# Single mutations in a minibinder against a Nocardia recombinase family protein

The target is a recombinase family protein from Nocardia, and the sequence used here may represent one domain of it. The binder is a 67-residue minibinder with three helices. All structures and outcomes below are predictions from computation, and none is an experimental measurement.

Target sequence: MRRRPAAVGYLRRDVSGARQQWDEVLIRSLAQRFGYDLSKTVVFGAETEDTVGRLMNVARRLGTDAVIVPSAAHFDGDVPGELVQVCDVITVAPEYTYARRPSSPFADEVQGPRPA

Starting binder sequence: PGFTEKEFERLVALLKAGKFKEYDKLLKRFVAAMMKSPAIKKKFLKRMMKAFDEADAAAKKRKAKKQ

Predicted structure:
């Protein structure tokens, strides 16, 4: 692959609270350190419905290889399997990578998150 | 206590040099300082975001030229 992998940051402002600007710094920092081209950080509020579906649409439109998020709390504690089918999901704290697992008839039986 | 102008200049230099081990250590101190001090946040946050933008632009230029 000749281009940098693409990333989109994601956070919910109601989950970050007073930490939002620090979470944004941490997302930018991780993208730099991992070599991602981070196009933007999507910020949703508590009132946003279907945050996962909207995030998947953004990821598809931008050709996103990874979504970078401050923690699984921004997904109510559980990183959605349907998002991981579309791209990698990387948490900042704890630092961890949920490797993309597309739903395919030829997919391997191997389960579980990839080591960072 | 806090975060000095000199420390901030070093943080940005480490980012731009790709020395991420040292950078990450200093970044954790920077984030902690911003959480404790609105003055430090006001002084440095915008400049840090600009440093990220500059690093992104430099990397994008390298990739585009290889195309």
């Amino acid at each position: 692959m000749r281009r940098r992998p693409a990333a989109v940051g994601y956070l919910r402002r109601d989950v970050s609270g007073a930490r939002q600007q620090w979470d944004e710094v941490l997302i930018r920092s991780l993208a730099q350190r991992f070599g991602y081209d981070l196009s933007k950080t999507v910020v949703f509020g508590a009132e946003t419905e279907d945050t996962v579906g909207r995030l998947m649409n953004v990821a598809r439109r931008l050709g996103t290889d990874a979504v970078i998020v401050p923690s699984a709390a921004h997904f109510d504690g559980d990183v959605p399997g349907e998002l991981v089918q579309v791209c990698d999901v990387i948490t900042v704290a704890p630092e961890y990578t949920y490797a993309r697992r597309p739903s395919s008839p030829f997919a391997d039986e191997v389960q579980g998150p990839r080591p960072a | 206590p806090g975060f000095t102008e000199k420390e901030f200049e070093r943080l940005v230099a480490l980012l731009k040099a790709g020395k991420f081990k040292e950078y990450d250590k200093l970044l954790k101190r920077f984030v902690a300082a911003m959480m404790k001090s609105p003055a430090i946040k006001k002084k440095f946050l915008k400049r840090m975001m600009k440093a990220f933008d500059e690093a992104d632009a430099a990397a994008k230029k390298r990739k585009a030229k290889k195309q």

The site combines a helical surface of the target (Q21, W22, E24, V25, L26, R28, S29, Q32 and R33) with loop residues M1, R2, R3, R4 and D37. Each candidate carries one binder mutation and is compared with the parent sequence, meaning the best design up to that point.

## Candidate 1: Y23F

Binder Y23, in helix 2, rests against target S29 and hydrogen bonds to it. Owing to Y23F, the complex is predicted to weaken sharply.

The candidate has no reliable modelled pose, so its contacts cannot be read. Phenylalanine differs from tyrosine only by the hydroxyl, which suggests that the hydrogen bond to S29 helps position the binder. The mutation is discarded.

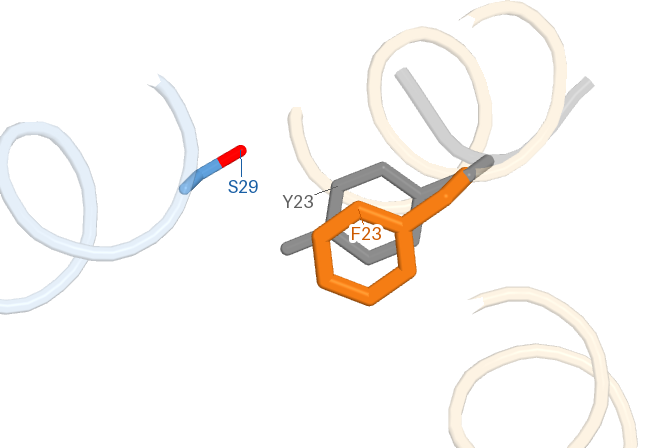
Close-up of Y23F with target S29, showing the old side chain in gray, the new one in orange and target residues in blue. In every panel, a dashed line is a polar contact in that particular model; some don't hold up in repeat predictions, and the text doesn't count them.

## Candidate 2: D53Q

Binder D53, in helix 3, forms a salt bridge with target R28. When D53Q is set against the parent sequence, the advantage in predicted binding lies heavily with the parent.

The binder can no longer be placed with confidence. Glutamine can hydrogen bond, but it is longer than aspartate and neutral, so the likely cost is the charge pairing with R28. D53 stays.

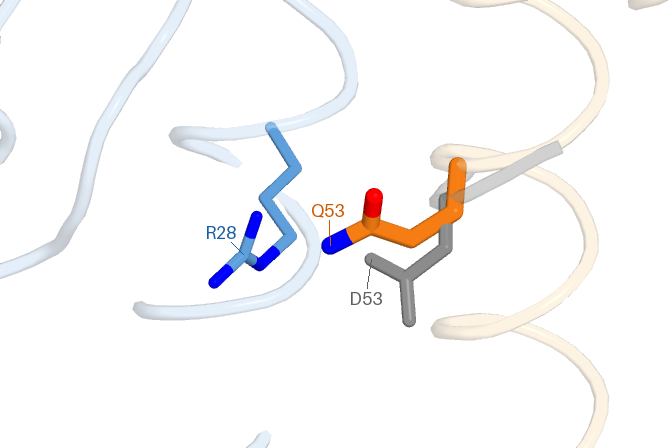
Close-up of D53Q with target R28.

## Candidate 3: K41Y

Binder K41, in helix 3, hydrogen bonds to target Q21. Judged against the parent sequence, the modelled hold of K41Y on the target is much looser.

No dependable arrangement of the complex emerges. One possibility is that a rigid aromatic ring fits poorly in the space used by the flexible lysine. The mutation is dropped.

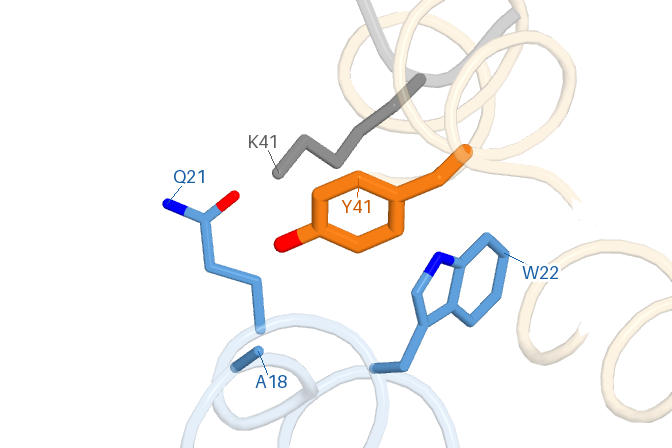
Close-up of K41Y with target A18, Q21 and W22.

## Candidate 4: F20V

Binder F20, in helix 2, lies against target Q32 and R33. With F20V in place, the binder is expected to bind far less well.

Its position on the target becomes uncertain. A phenyl ring offers a broad face to the long side chains of glutamine and arginine, and the short, branched valine probably cannot cover the same surface. F20 is retained.

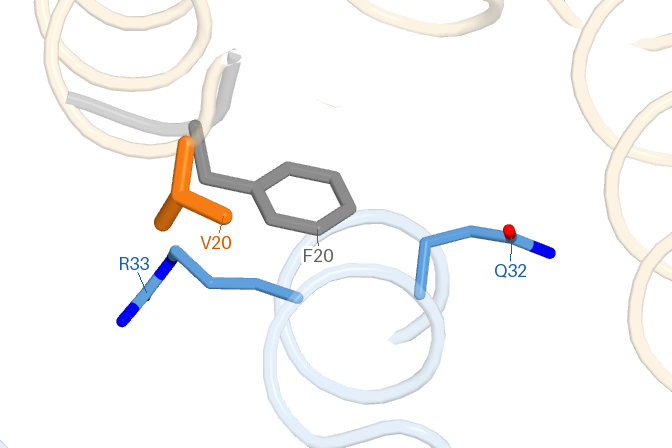
Close-up of F20V, overlaid on the pose of the parent sequence, with target Q32 and R33.

## Candidate 5: M49H

Binder M49, in helix 3, only grazes target E24, V25 and R28. As a result of M49H, the predicted complex strengthens greatly.

H49 forms a hydrogen bond with R28. An unprotonated imidazole nitrogen can accept a hydrogen bond from arginine, so the gain plausibly comes from exchanging a loose nonpolar contact for a directed polar one. This candidate becomes the parent sequence.

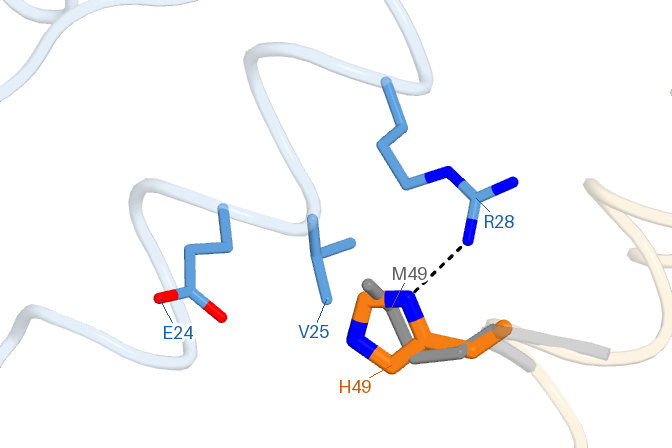
Close-up of M49H with target E24, V25 and R28.

## Candidate 6: F44Y

Binder F44, in helix 3, has no persistent contact with the target. In predicted binding, F44Y and the parent sequence are roughly tied.

Y44 also stays clear of the target, so the added hydroxyl appears to have no partner there. The parent sequence is unchanged.

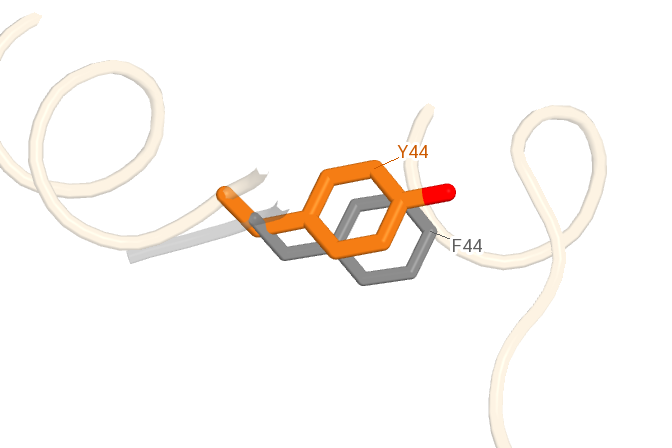
Close-up of F44Y, with no target residue near enough to be drawn.

## Candidate 7: M34V

Binder M34, in helix 2, sits against target W22, as do binder V31 and M35. Relative to the parent sequence, M34V has a far looser predicted grip on the target.

V34 makes no lasting target contact, and neighboring M35 also loses W22. Methionine is long and flexible enough to fit along an indole ring. Valine probably falls short, unsettling the hydrophobic cluster around the tryptophan. M34 stays.

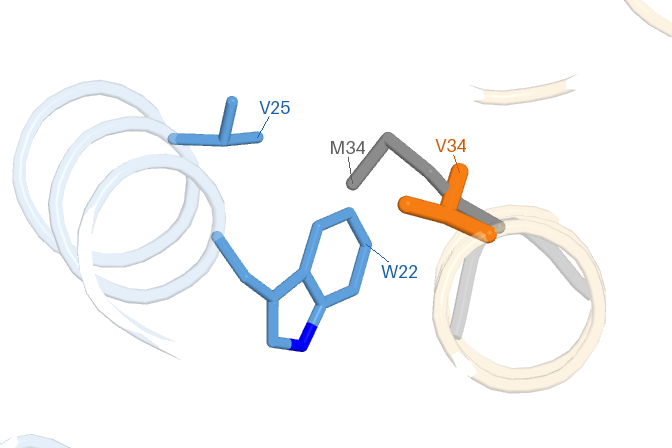
Close-up of M34V with target W22 and V25.

## Candidate 8: Y23L

This mutation returns to binder Y23, which contacts and hydrogen bonds to target S29. Carrying Y23L, the binder is predicted to bind much more weakly.

The model settles on no trustworthy pose. Leucine, like phenylalanine, has no hydroxyl, and both results are consistent with a need for a polar partner for S29. The mutation is not kept.

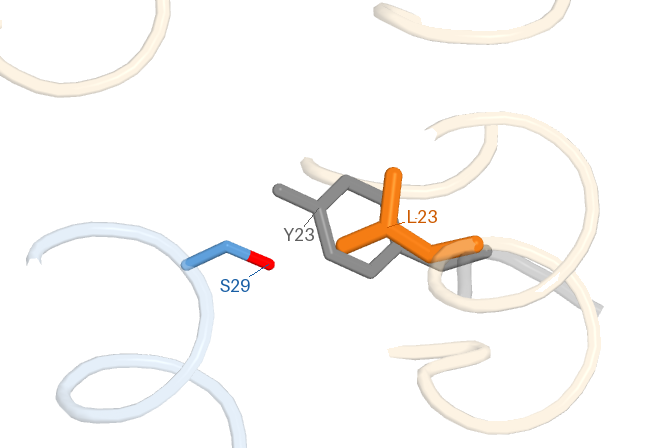
Close-up of Y23L with target S29.

## Candidate 9: K60Q

Binder K60, in helix 3, makes only marginal contact with target R4. Owing to K60Q, the modelled complex weakens.

Q60 brushes target R4 and D37 without forming a defined interaction. These contacts do not explain the loss, although removing a positive charge near the acidic D37 may contribute. K60 is retained.

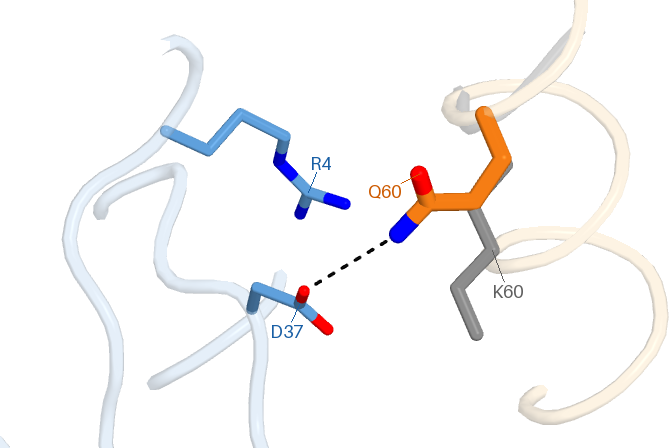
Close-up of K60Q with target R4 and D37.

## Candidate 10: L27R

Binder L27, in helix 2, lightly touches target V25, L26 and S29. Between L27R and the parent sequence, predicted binding favors the parent by a wide margin.

The candidate cannot be positioned reliably. Arginine probably brings too much length and charge to a largely nonpolar patch, showing how a residue with light contacts can still be hard to replace. L27 stays.

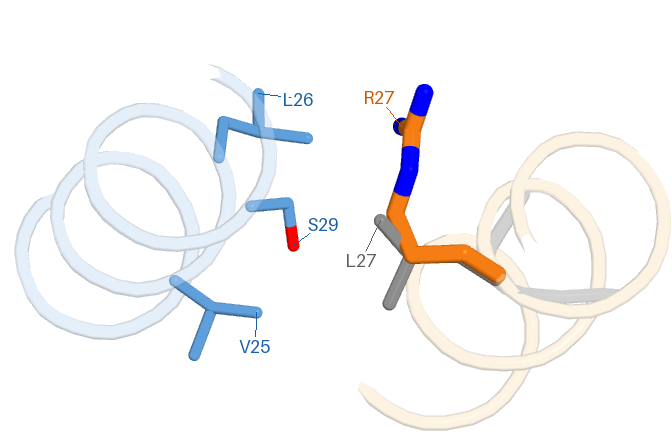
Close-up of L27R with target V25, L26 and S29.

## Candidate 11: D53Y

Binder D53 pairs with target R28 through a salt bridge. Compared with the parent sequence, D53Y is computed to hold the target far more loosely.

No well-defined pose results. An aromatic ring can stack against arginine, but tyrosine, like glutamine, lacks the negative charge, which is the likely shared cause. The mutation is discarded.

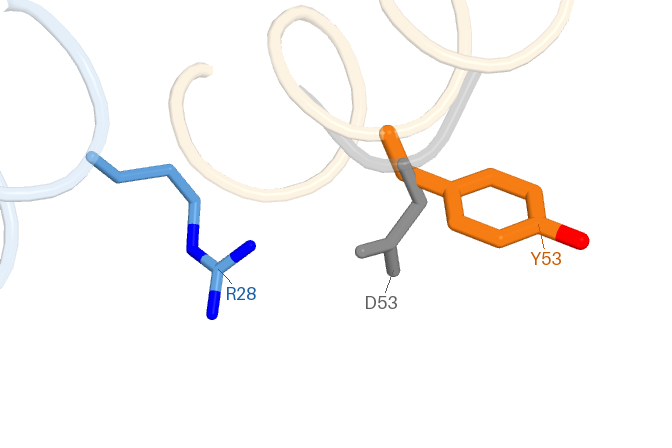
Close-up of D53Y with target R28.

## Candidate 12: D53S

A small polar residue now replaces binder D53, the salt-bridge partner of target R28. With D53S in place, expected binding is much poorer.

S53 hydrogen bonds to R28, and binder H49 gains contact with target V25, yet these do not compensate. Neutral residues of very different sizes all fare badly at position 53, suggesting that R28 needs a counter-charge here as well as a hydrogen bond. D53 is retained.

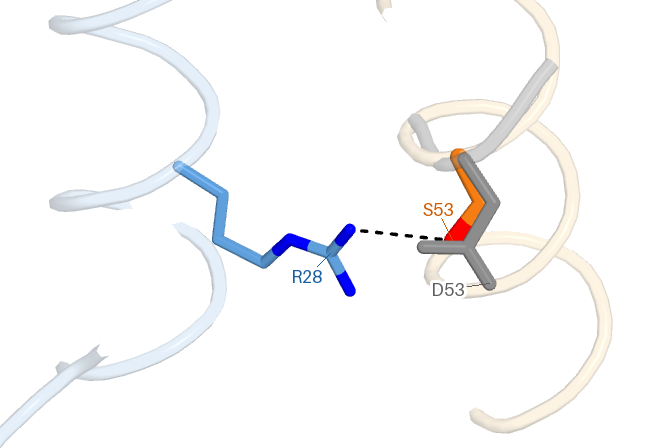
Close-up of D53S with target R28.

## Candidate 13: F52D

Binder F52, in helix 3, spans target V25, R28, S29 and Q32, with a backbone hydrogen bond to Q32. Because of F52D, the complex is predicted to weaken severely.

The binder has no dependable placement. Although R28 is nearby, aspartate removes a broad nonpolar surface and probably buries a charge at the center of the interface. F52 stays.

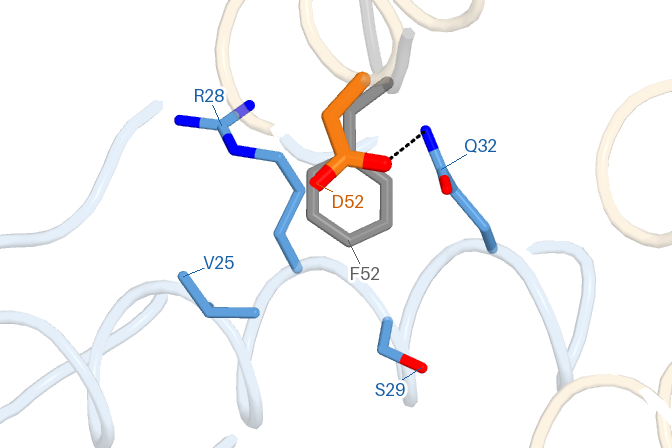
Close-up of F52D with target V25, R28, S29 and Q32.

## Candidate 14: K63E

Binder K63, late in helix 3, lies against target R3 in the parent sequence. Comparing K63E with that parent gives the candidate a large advantage in predicted binding.

E63 keeps the R3 contact, forms a salt bridge with R4 and hydrogen bonds to the R4 backbone. Elsewhere, binder K60 gains a salt bridge with target D37, and binder H49 gains a backbone hydrogen bond with target R28. The charge reversal likely turns repulsion from the arginine-rich N-terminus into attraction. This candidate, which also carries M49H, becomes the parent sequence.

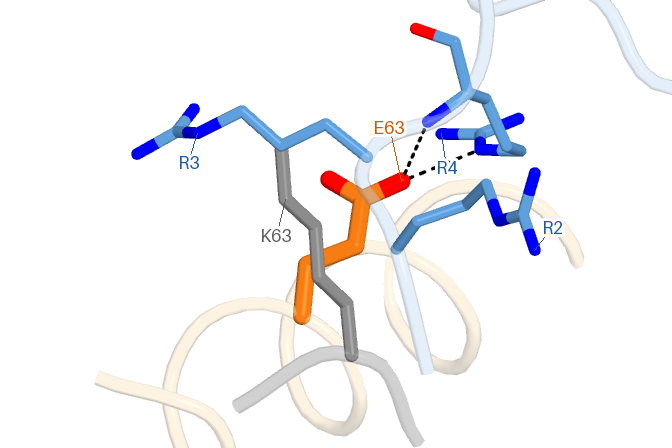
Close-up of K63E with target R2, R3 and R4.

## Candidate 15: Y23F

Y23F is now applied to the updated parent sequence, where binder Y23 still contacts and hydrogen bonds to target S29. Judged against this parent, the candidate's predicted hold is far looser.

This time a pose is available. F23 stays against S29 without the hydrogen bond, and binder F52 loses contact with target V25. This supports the inference that the hydroxyl matters and may also help seat nearby residues. Y23 is kept.

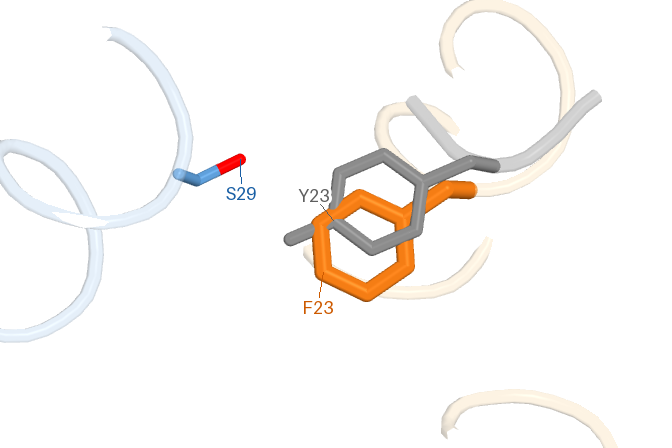
Close-up of Y23F with target S29.

## Candidate 16: R62M

Binder R62, in helix 3, has only a glancing contact with target M1. With R62M in place, the binder is expected to bind about equally well.

M62 has no consistent target contact. Binder D56 moves away from the like-charged target D37 and gains a salt bridge with R28 and a hydrogen bond to Q32. These changes look favorable but bring no net gain, and the contacts do not show why. The parent sequence stands.

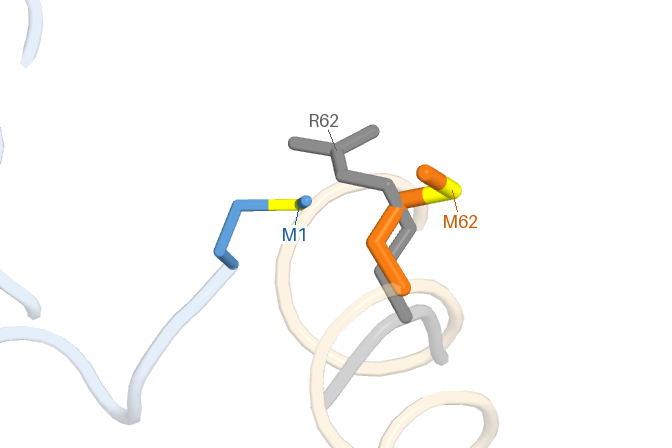
Close-up of R62M with target M1.

## Candidate 17: L45Y

Binder L45, in helix 3, rests against target Q21. Owing to L45Y, the computed complex is weaker.

Y45 keeps Q21, reaches V25 and hydrogen bonds to E24. However, binder D24 loses its packing against target R33, and binder K60 loses its salt bridge with target D37. The larger ring may shift the binder, so that local gains cost more distant contacts. L45 stays.

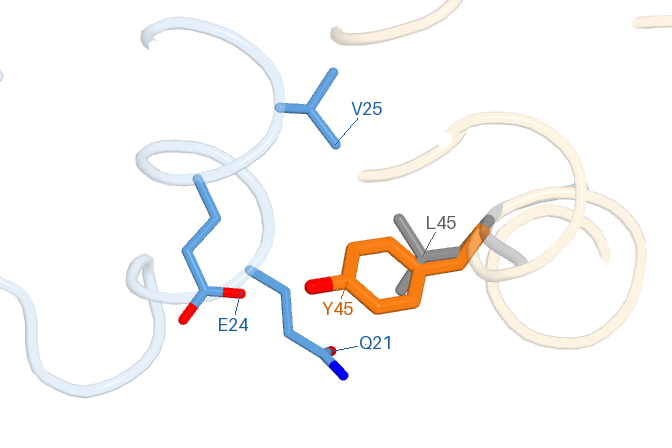
Close-up of L45Y with target Q21, E24 and V25.

## Candidate 18: K41V

Binder K41 donates a hydrogen bond to target Q21. K41V and the parent sequence come out about level in predicted binding.

V41 only skims Q21, while binder V31 gains contact with target L26. The hydrogen bond therefore appears dispensable or readily offset. The earlier K41Y result may reflect bulk, though it arose in a different parent. The mutation is not carried forward.

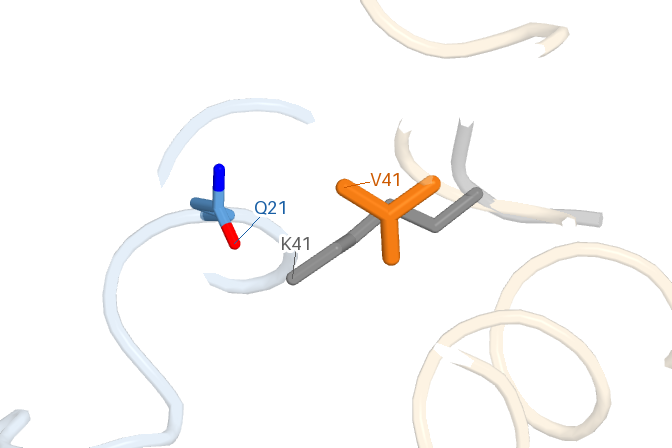
Close-up of K41V with target Q21.

## The final design

The best design is candidate 14, which combines M49H and K63E. It is predicted to bind far better than the starting binder, and its interface is modelled with confidence.

Final binder sequence: PGFTEKEFERLVALLKAGKFKEYDKLLKRFVAAMMKSPAIKKKFLKRMHKAFDEADAAAKKREAKKQ

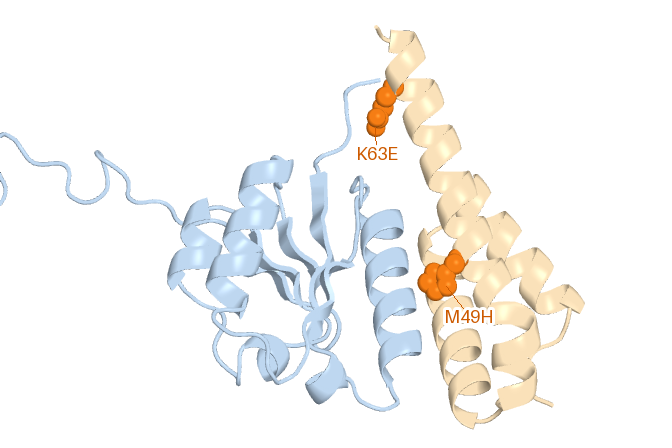
The whole final complex, with the target in pale blue, the binder in pale orange and the side chains that differ from the start as orange spheres.

## What the target wants from a binder

Along the target helix, the predictions favor substantial nonpolar side chains: binder F52 across V25, R28, S29 and Q32, F20 against Q32 and R33, and a long residue such as M34 against W22, supported by V31 and M35. They also favor specific polar partners, namely the hydroxyl of binder Y23 for S29, and both an acidic D53 and a hydrogen-bonding H49 for R28. Binder D24 pairs with target R33 in the model, but is not tested by mutation.

At the target's loops, the predictions favor complementary charges, with binder E63 facing R3 and R4 and binder K60 facing D37. Binder positions 44 and 62 tolerate the substitutions tried, and position 41 accepts valine.

The predictions argue against shortening binder residues 20 or 34, removing the hydroxyl at 23, or neutralizing 53 or 60. They also disfavor arginine at 27, aspartate at 52, lysine at 63, and tyrosine at 41 or 45. A new local contact is worth pursuing only when the rest of the modelled interface holds.